User: The target is a bacterial PPC domain-containing protein.

Target sequence: MQYTQANIGRIFAVKFDAKEDIIFGLKDLIKKENVRSGVIQLIGALTNTDAVIGPKKKEYPPNPEWWNFNDAKEIIGLGIFAWEGDEPKIHLHAGFGNKKETKLGCIRTKAEVYLTVEGIVQELIDTNITRKLDERYNASLLSFD

Starting minibinder sequence: NNVYVSIYNSLGPEQQARYFVYLARKFPKVAAELAKDPKYKDATEEQLGEVVYQMLKEGKIKQ

In silico complex, binder last:
Amino acid sequence: MQYTQANIGRIFAVKFDAKEDIIFGLKDLIKKENVRSGVIQLIGALTNTDAVIGPKKKEYPPNPEWWNFNDAKEIIGLGIFAWEGDEPKIHLHAGFGNKKETKLGCIRTKAEVYLTVEGIVQELIDTNITRKLDERYNASLLSFD
Amino acid sequence: NNVYVSIYNSLGPEQQARYFVYLARKFPKVAAELAKDPKYKDATEEQLGEVVYQMLKEGKIKQ
Repeated sequence: MQYTQANIGRIFAVKFDAKEDIIFGLKDLIKKENVRSGVIQLIGALTNTDAVIGPKKKEYPPNPEWWNFNDAKEIIGLGIFAWEGDEPKIHLHAGFGNKKETKLGCIRTKAEVYLTVEGIVQELIDTNITRKLDERYNASLLSFD
Repeated sequence: NNVYVSIYNSLGPEQQARYFVYLARKFPKVAAELAKDPKYKDATEEQLGEVVYQMLKEGKIKQ
């Protein structure tokens, strides 16, 4: 296990309107406010979403299992972001559920708001948290160097 | 420093097209006013979003 200390910086209360994309909205906020690392907590509903629901097999690097839905699903989302160089890298997982099915996955590209999504973005300050590409896994992982 | 230009330039072509749609939805009053212009009467949401993007790039929309 590796760890580093941080302090709580700014807290942003966020509300996404219907049809907005949550990844683009979060990137807008992170870049506009220059938030270098933080925690994202979301509740609401999504439609028209692509997610990775784990690897196809237990192997390195993982081969992602893509999944999508175009109905409406409730979500609870948790994310951790930091910057890899000049680009914010968001690692956001969510549970997605309705009467038809429930999945857990990683939101990476497309995630459209159904009705509303709301939550908080909590800045982490006084810290050395970044993301670095780890070529063994082909993933941008947390780094404390 | 223009956040919309920065995000747009970080995206591949498919994601850039979706970002235009997102911008049209983020600035719905601007997109609605554009849609009233005969020049844009047949414009898709993506095409309206591209115009919104150019307006943001040129500083023509309050942020």

Model: All structures and outcomes discussed here are computed predictions, not experimental measurements.

User: What does a mutant with S6Q, I7Q and Q15Y do?

Model: It is predicted to bind worse. In the starting binder's first helix, Ser6 hydrogen-bonds to target Lys31, and Ile7 rests against target Lys27, Asp28 and Lys31. Gln15, in the second helix, only grazes the target. The mutant cannot be placed reliably, so no single swap can be blamed, and the start remains the parent sequence.

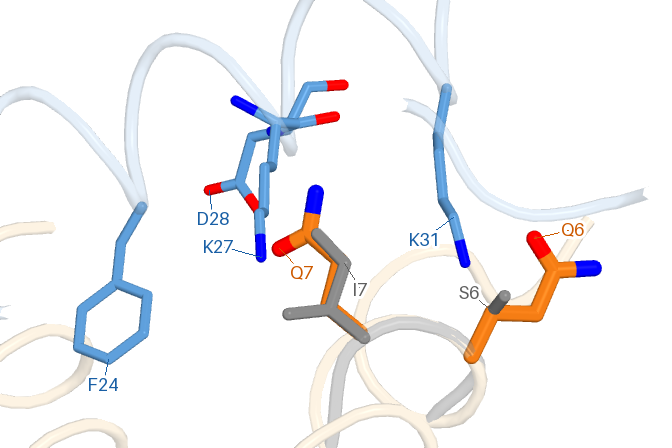
I7Q and S6Q on the parent's pose near target Lys27, Asp28 and Lys31, with old side chains gray, new ones orange and target residues blue. Each close-up shows one of several predicted models, with close polar atoms joined by dashes; the text goes by what most predictions agree on, which may be fewer bonds.

User: What about S6E, Y22I and R25W?

Model: Predicted binding is weaker, with no dependable pose. Besides changing Ser6, this removes two second-helix contacts. Tyr22 lies across target Phe24 and its neighbors and hydrogen-bonds to target Asp28, while Arg25 bonds to the target's Lys19 backbone and pairs with its Glu112. Isoleucine has no hydroxyl and tryptophan no charge, either of which could matter.

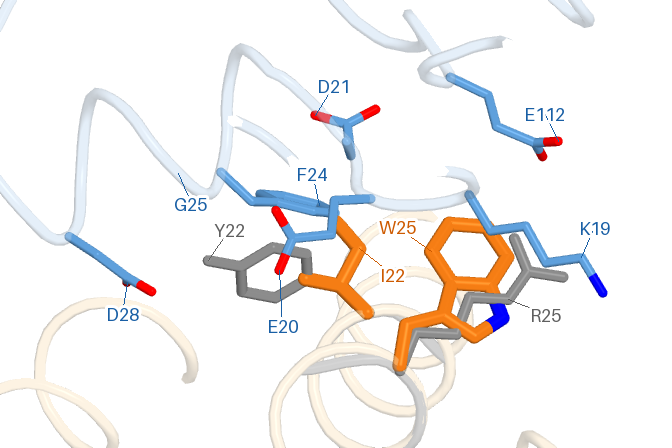
Y22I and R25W on the parent's pose, with target Lys19, Phe24, Asp28 and Glu112.

User: And V3H alone?

Model: This swap is expected to help, and it enters the parent sequence. His3, in the first helix, meets target Asp28, Lys31 and Lys32 just as valine does. A larger, polar ring may suit that charged patch, though the contacts alone do not explain the gain.

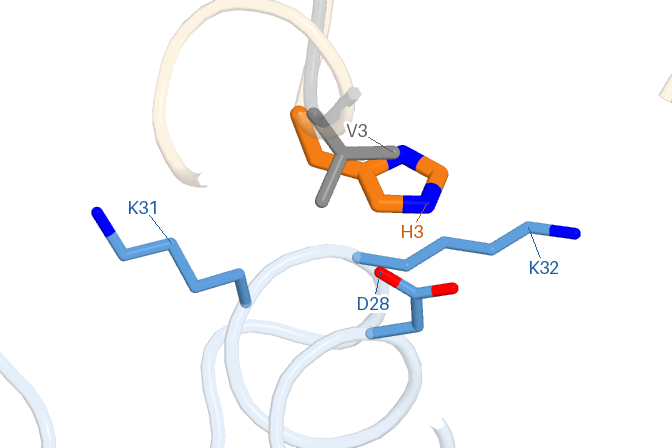
V3H beside target Asp28, Lys31 and Lys32.

User: How do S6N and R18K fare?

Model: Predicted affinity is much lower, and the mutant's placement is uncertain. The parent's Arg18, in the second helix, forms a salt bridge with target Asp21 and leans on target Phe24 and Lys110. Lysine keeps the charge but lacks the flat guanidinium group. That may matter, but so may disturbing Ser6's bond to target Lys31.

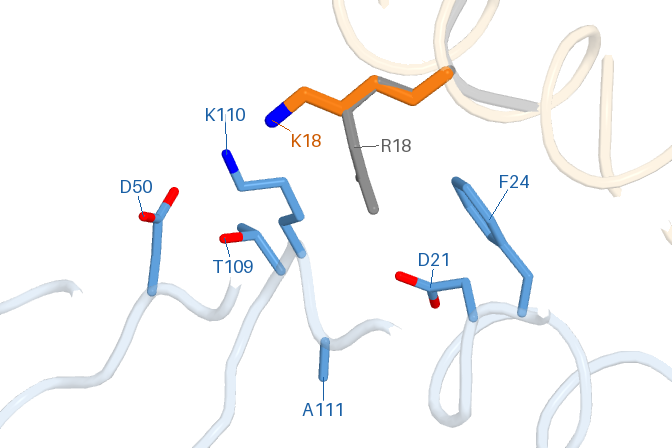
R18K on the parent's pose, with target Asp21, Phe24 and Lys110.

User: What happens with I7P and R25M?

Model: The predicted effect is negative, and no trustworthy pose emerges. Proline may distort the first helix where Ile7 meets target Lys27, Asp28 and Lys31, while neutral methionine cannot reproduce Arg25's salt bridge to target Glu112.

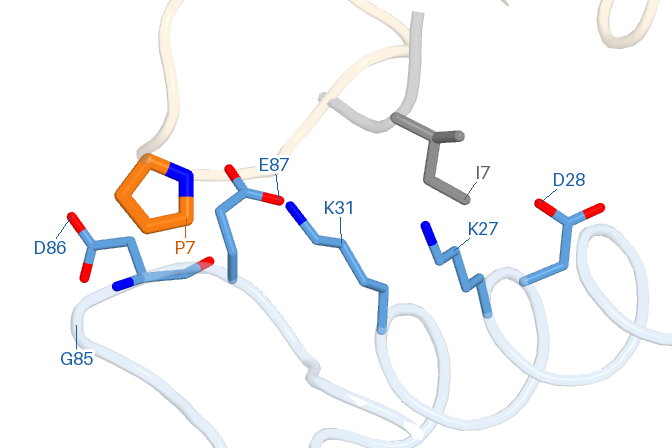
I7P on the parent's pose, with target Lys27, Asp28 and Lys31.

User: What does Y22S do?

Model: The mutant is predicted to bind far worse. Its pose is unresolved, but serine is probably too short to replace the ring covering target Phe24 and Gly25, or to carry a hydroxyl out to target Asp28.

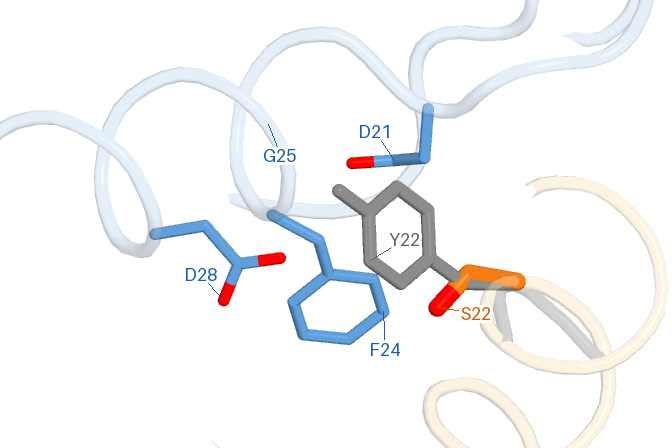
Y22S on the parent's pose, with target Phe24, Gly25 and Asp28.

User: How about I7A, Y22H and R25H?

Model: Predicted binding is essentially unchanged, so the parent sequence stays. Ala7 gives up most of isoleucine's contact, and His25 still touches target Lys19 but loses arginine's hydrogen bond and salt bridge. Meanwhile, His22 keeps a bond to target Asp28 and adds one to the target's Asp21 backbone. Gains and losses may cancel.

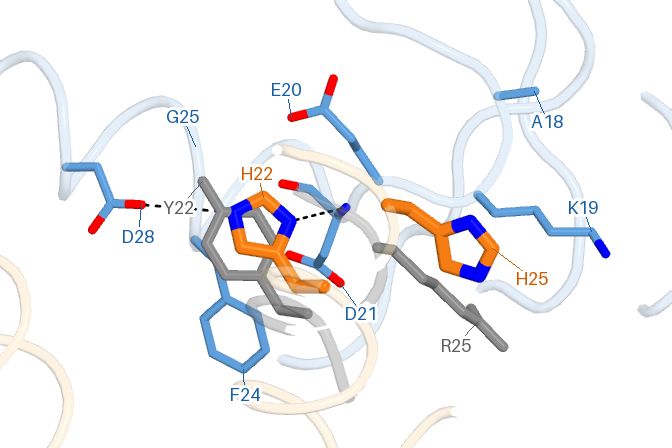
Y22H and R25H near target Lys19, Asp21, Phe24 and Asp28.

User: And Q15V, R18W and Y22V?

Model: Together they are expected to hurt badly, leaving no reliable bound arrangement. The binder gives up both Arg18's charge beside target Asp21 and Tyr22's ring against target Phe24. Both are plausible causes, but neither can be separated from Q15V here.

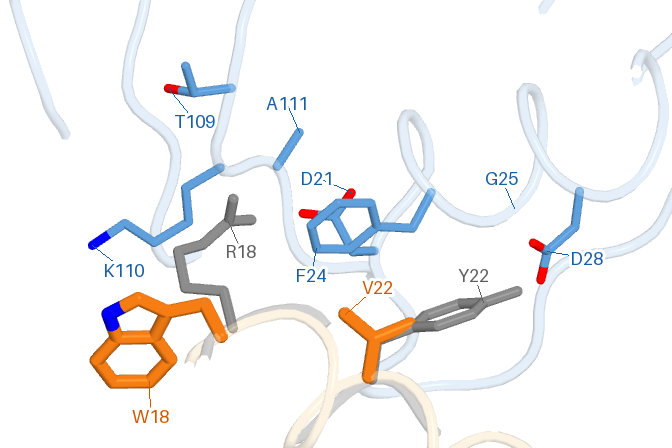
R18W and Y22V on the parent's pose, with target Asp21, Phe24, Asp28 and Lys110.

User: What is the effect of Y19K?

Model: Predicted binding is much weaker, and the mutant cannot be positioned with confidence. Tyr19, in the second helix, sits against target Phe24 and hydrogen-bonds to target Asp28. Lysine could in principle pair with that aspartate, so the result suggests that charge is no substitute for the aromatic side chain.

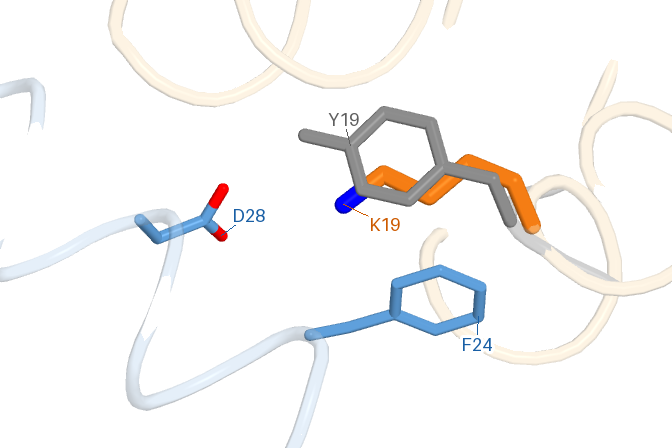
Y19K on the parent's pose, with target Phe24 and Asp28.

User: What about R25H with K26R?

Model: This pair is predicted to bind better, and both second-helix swaps are kept. His25 stays against target Lys19 but loses the backbone bond there and the salt bridge to target Glu112. Arg26 only brushes target Glu20, which binder Tyr22 now also contacts. These changes do not clearly explain the gain, and neither swap can take sole credit.

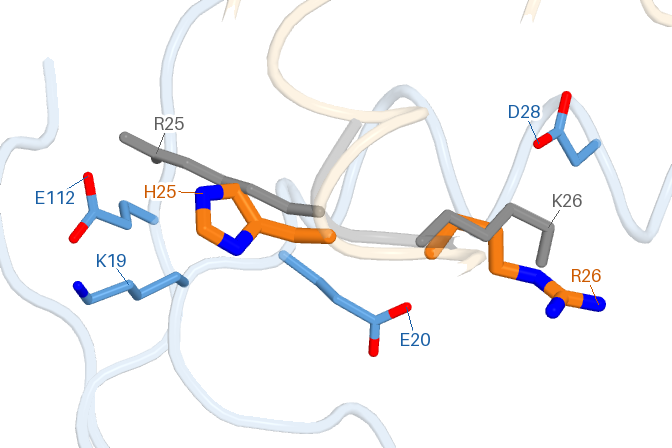
R25H and K26R near target Lys19, Glu20 and Glu112.

User: How do S10E, Y22H and Q63S fare?

Model: Predicted affinity is higher, making this the parent sequence. Ser10 in the first helix makes little contact, whereas Glu10 forms a salt bridge with target Lys31, despite lying near the like-charged target Glu87. His22 bonds to the target's Asp21 backbone instead of its Asp28, and terminal Ser63 uses its backbone to keep a bond to target Lys32. Elsewhere, binder His3 replaces Tyr19 in bonding to target Asp28, and binder Glu45 pairs with target Lys19. Any of these may contribute.

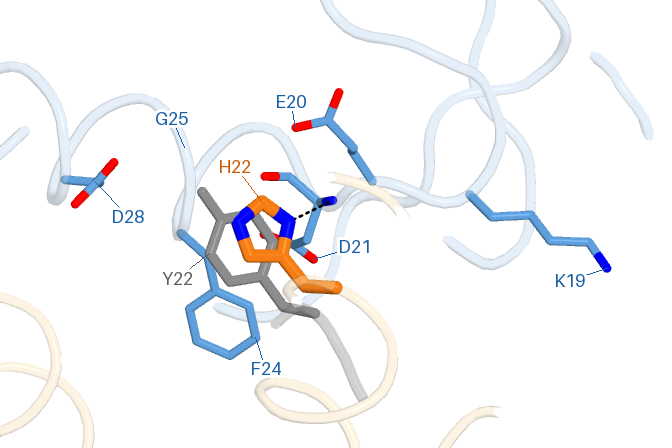
Y22H among target Glu20, Asp21, Phe24 and Asp28.

User: What does I7L do?

Model: Its predicted effect is positive, and it is carried forward. Leu7 keeps target Lys27 and Lys31 but trades target Asp28 for Phe24, while binder Tyr19 regains the Asp28 bond from His3. Leucine branches farther from the backbone, which may let it reach a more suitable, hydrophobic partner.

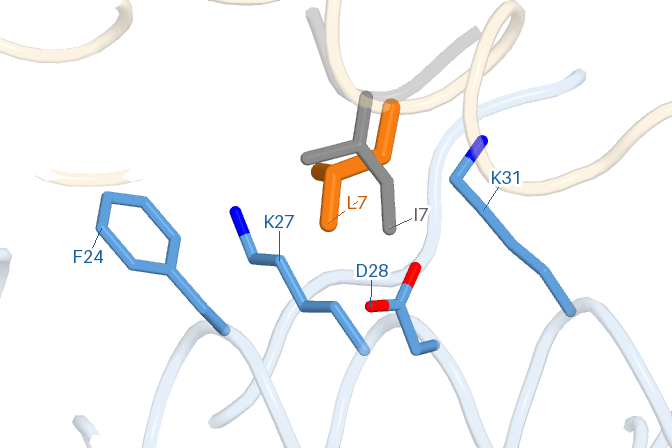
I7L beside target Phe24, Lys27, Asp28 and Lys31.

User: And R18Y?

Model: That swap is expected to hurt. Tyr18 still meets target Phe24 and Lys110 and hydrogen-bonds to target Asp21. However, arginine's salt bridge to Asp21 and its bond to the target's Thr109 backbone are gone, suggesting that this site rewards charge as well as bulk.

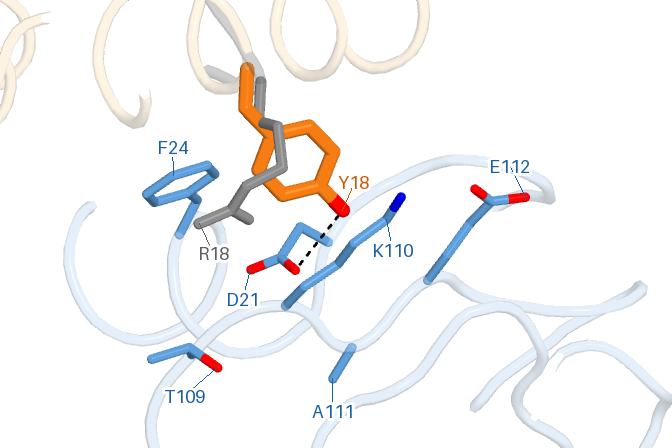
R18Y near target Asp21, Phe24, Thr109 and Lys110.

User: What happens with H22Y?

Model: Predicted affinity is lower. Tyrosine reaches target Gly25 and bonds to target Asp28, but the bond to the target's Asp21 backbone disappears, as does binder Arg26's contact with target Glu20. This isolates a preference for histidine in this parent, perhaps because its ring nitrogen can bond to that backbone.

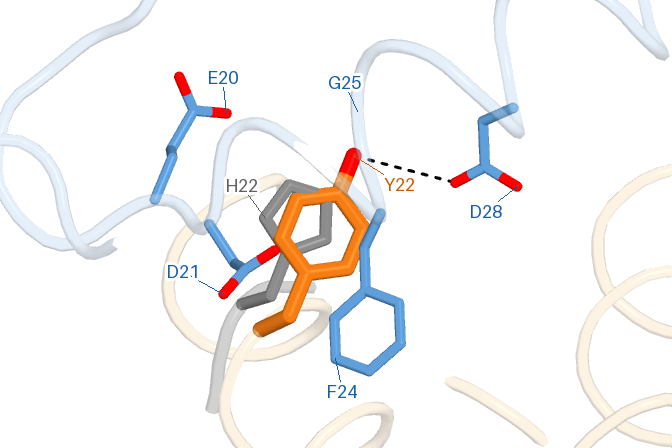
H22Y among target Glu20, Asp21, Gly25 and Asp28.

User: How about L7I, E10S and H25R?

Model: This mutant is predicted to bind much worse. Position 7 loses target Phe24, and position 10 loses its salt bridge to target Lys31. Arg25 recovers its bonds to target Lys19 and Glu112, evidently without compensating. The I7L result suggests isoleucine accounts for some of the drop, but the other swaps' shares are unknown.

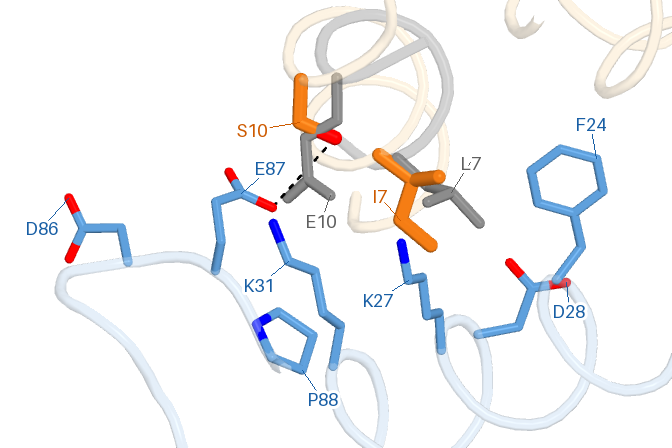
L7I and E10S near target Phe24, Lys31 and Glu87.

User: What does R26E do?

Model: The predicted effect is strongly negative. Arg26 lies against target Glu20, whereas the mutant adopts a different pose with Glu26 against target Thr109. Repulsion from the acidic loop holding target Glu20 and Asp21 is a plausible reason.

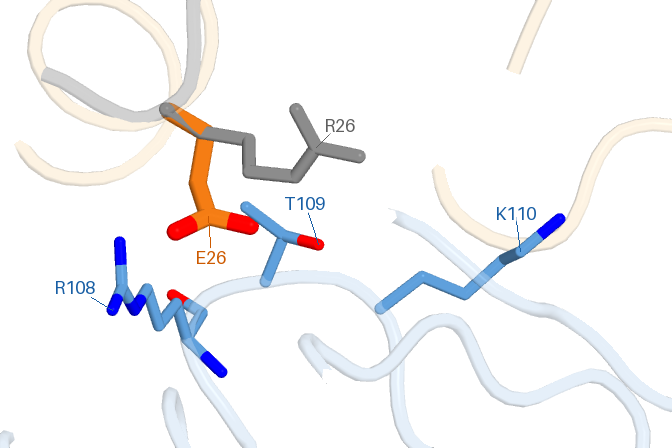
R26E with the parent laid onto the mutant's pose, near target Arg108, Thr109 and Lys110.

User: And L11V?

Model: Predicted binding is far weaker. Val11, in the loop between the first two helices, still touches target Phe24. But binder Leu7 loses that ring and binder Tyr19 loses its bond to target Asp28, even as new salt bridges form elsewhere. The shorter, beta-branched side chain may shift how its neighbors fit around Phe24.

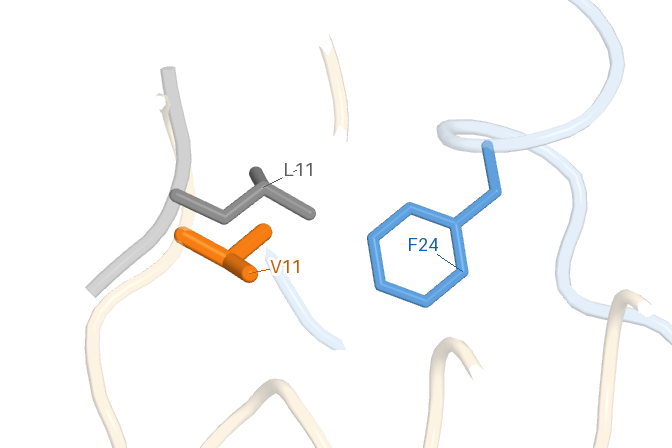
L11V beside target Phe24.

User: What about H3V with R26K?

Model: These swaps are expected to hurt considerably. Val3 meets the same target residues as histidine, while Lys26 only skims target Glu20, where arginine makes fuller contact. The earlier V3H result favors histidine, and Arg26 may matter too, although this pair does not isolate it.

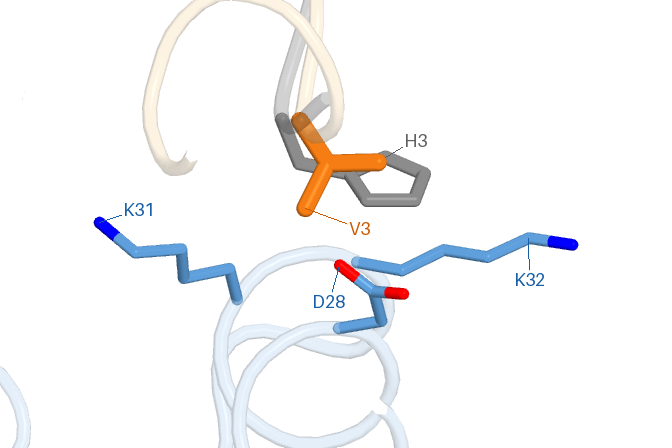
H3V near target Asp28, Lys31 and Lys32.

User: How do L7F, Q15M and Y19F fare?

Model: Predicted affinity is far lower. Phe7 misses target Phe24, and Phe19 keeps that contact but has no hydroxyl for target Asp28. Binder Ser6 and Glu10 also lose their bonds to target Lys31. Met15 gains contact with target Phe24 and Lys110, and other binder residues bond to Asp28, apparently without making up the difference. The blame cannot be assigned to one swap.

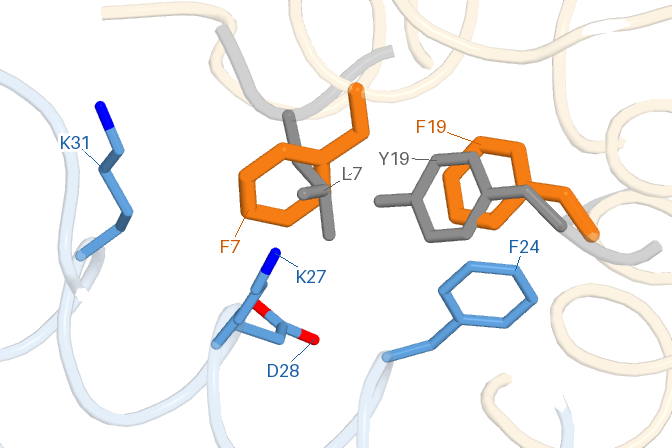
L7F and Y19F among target Phe24, Lys27, Asp28 and Lys31.

User: Which design is best overall?

Model: The parent sequence carrying V3H, I7L, S10E, Y22H, R25H, K26R and Q63S. It is predicted to bind far better than the start, with a confidently modelled interface.

Final sequence: NNHYVSLYNELGPEQQARYFVHLAHRFPKVAAELAKDPKYKDATEEQLGEVVYQMLKEGKIKS

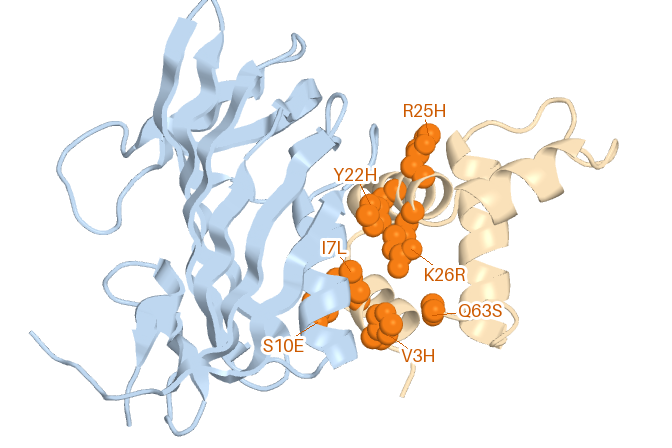
The final complex, with the target pale blue, the binder pale orange and side chains that differ from the start as orange spheres.

User: What does this target want from a binder?

Model: The predictions favor a snug cluster around target Phe24, bordered by polar groups that match the surrounding charges. On the binder, that means leucines at 7 and 11, a tyrosine at 19 that also bonds to target Asp28, an arginine at 18 paired with target Asp21, and a histidine at 22 bonded to that aspartate's backbone.

At the edges, they favor binder His3 beside target Asp28, Lys31 and Lys32, and Arg26 beside target Glu20. Binder Ser6 and Glu10 engage target Lys31, though their individual value, like that of His25 and Ser63, is untested.

Single swaps argue against an acid at 26, valine at 11, lysine at 19, serine at 22 and, less strongly, tyrosine at 18 or 22. Extra salt bridges do not rescue predicted binding in mutants that loosen the cluster around target Phe24.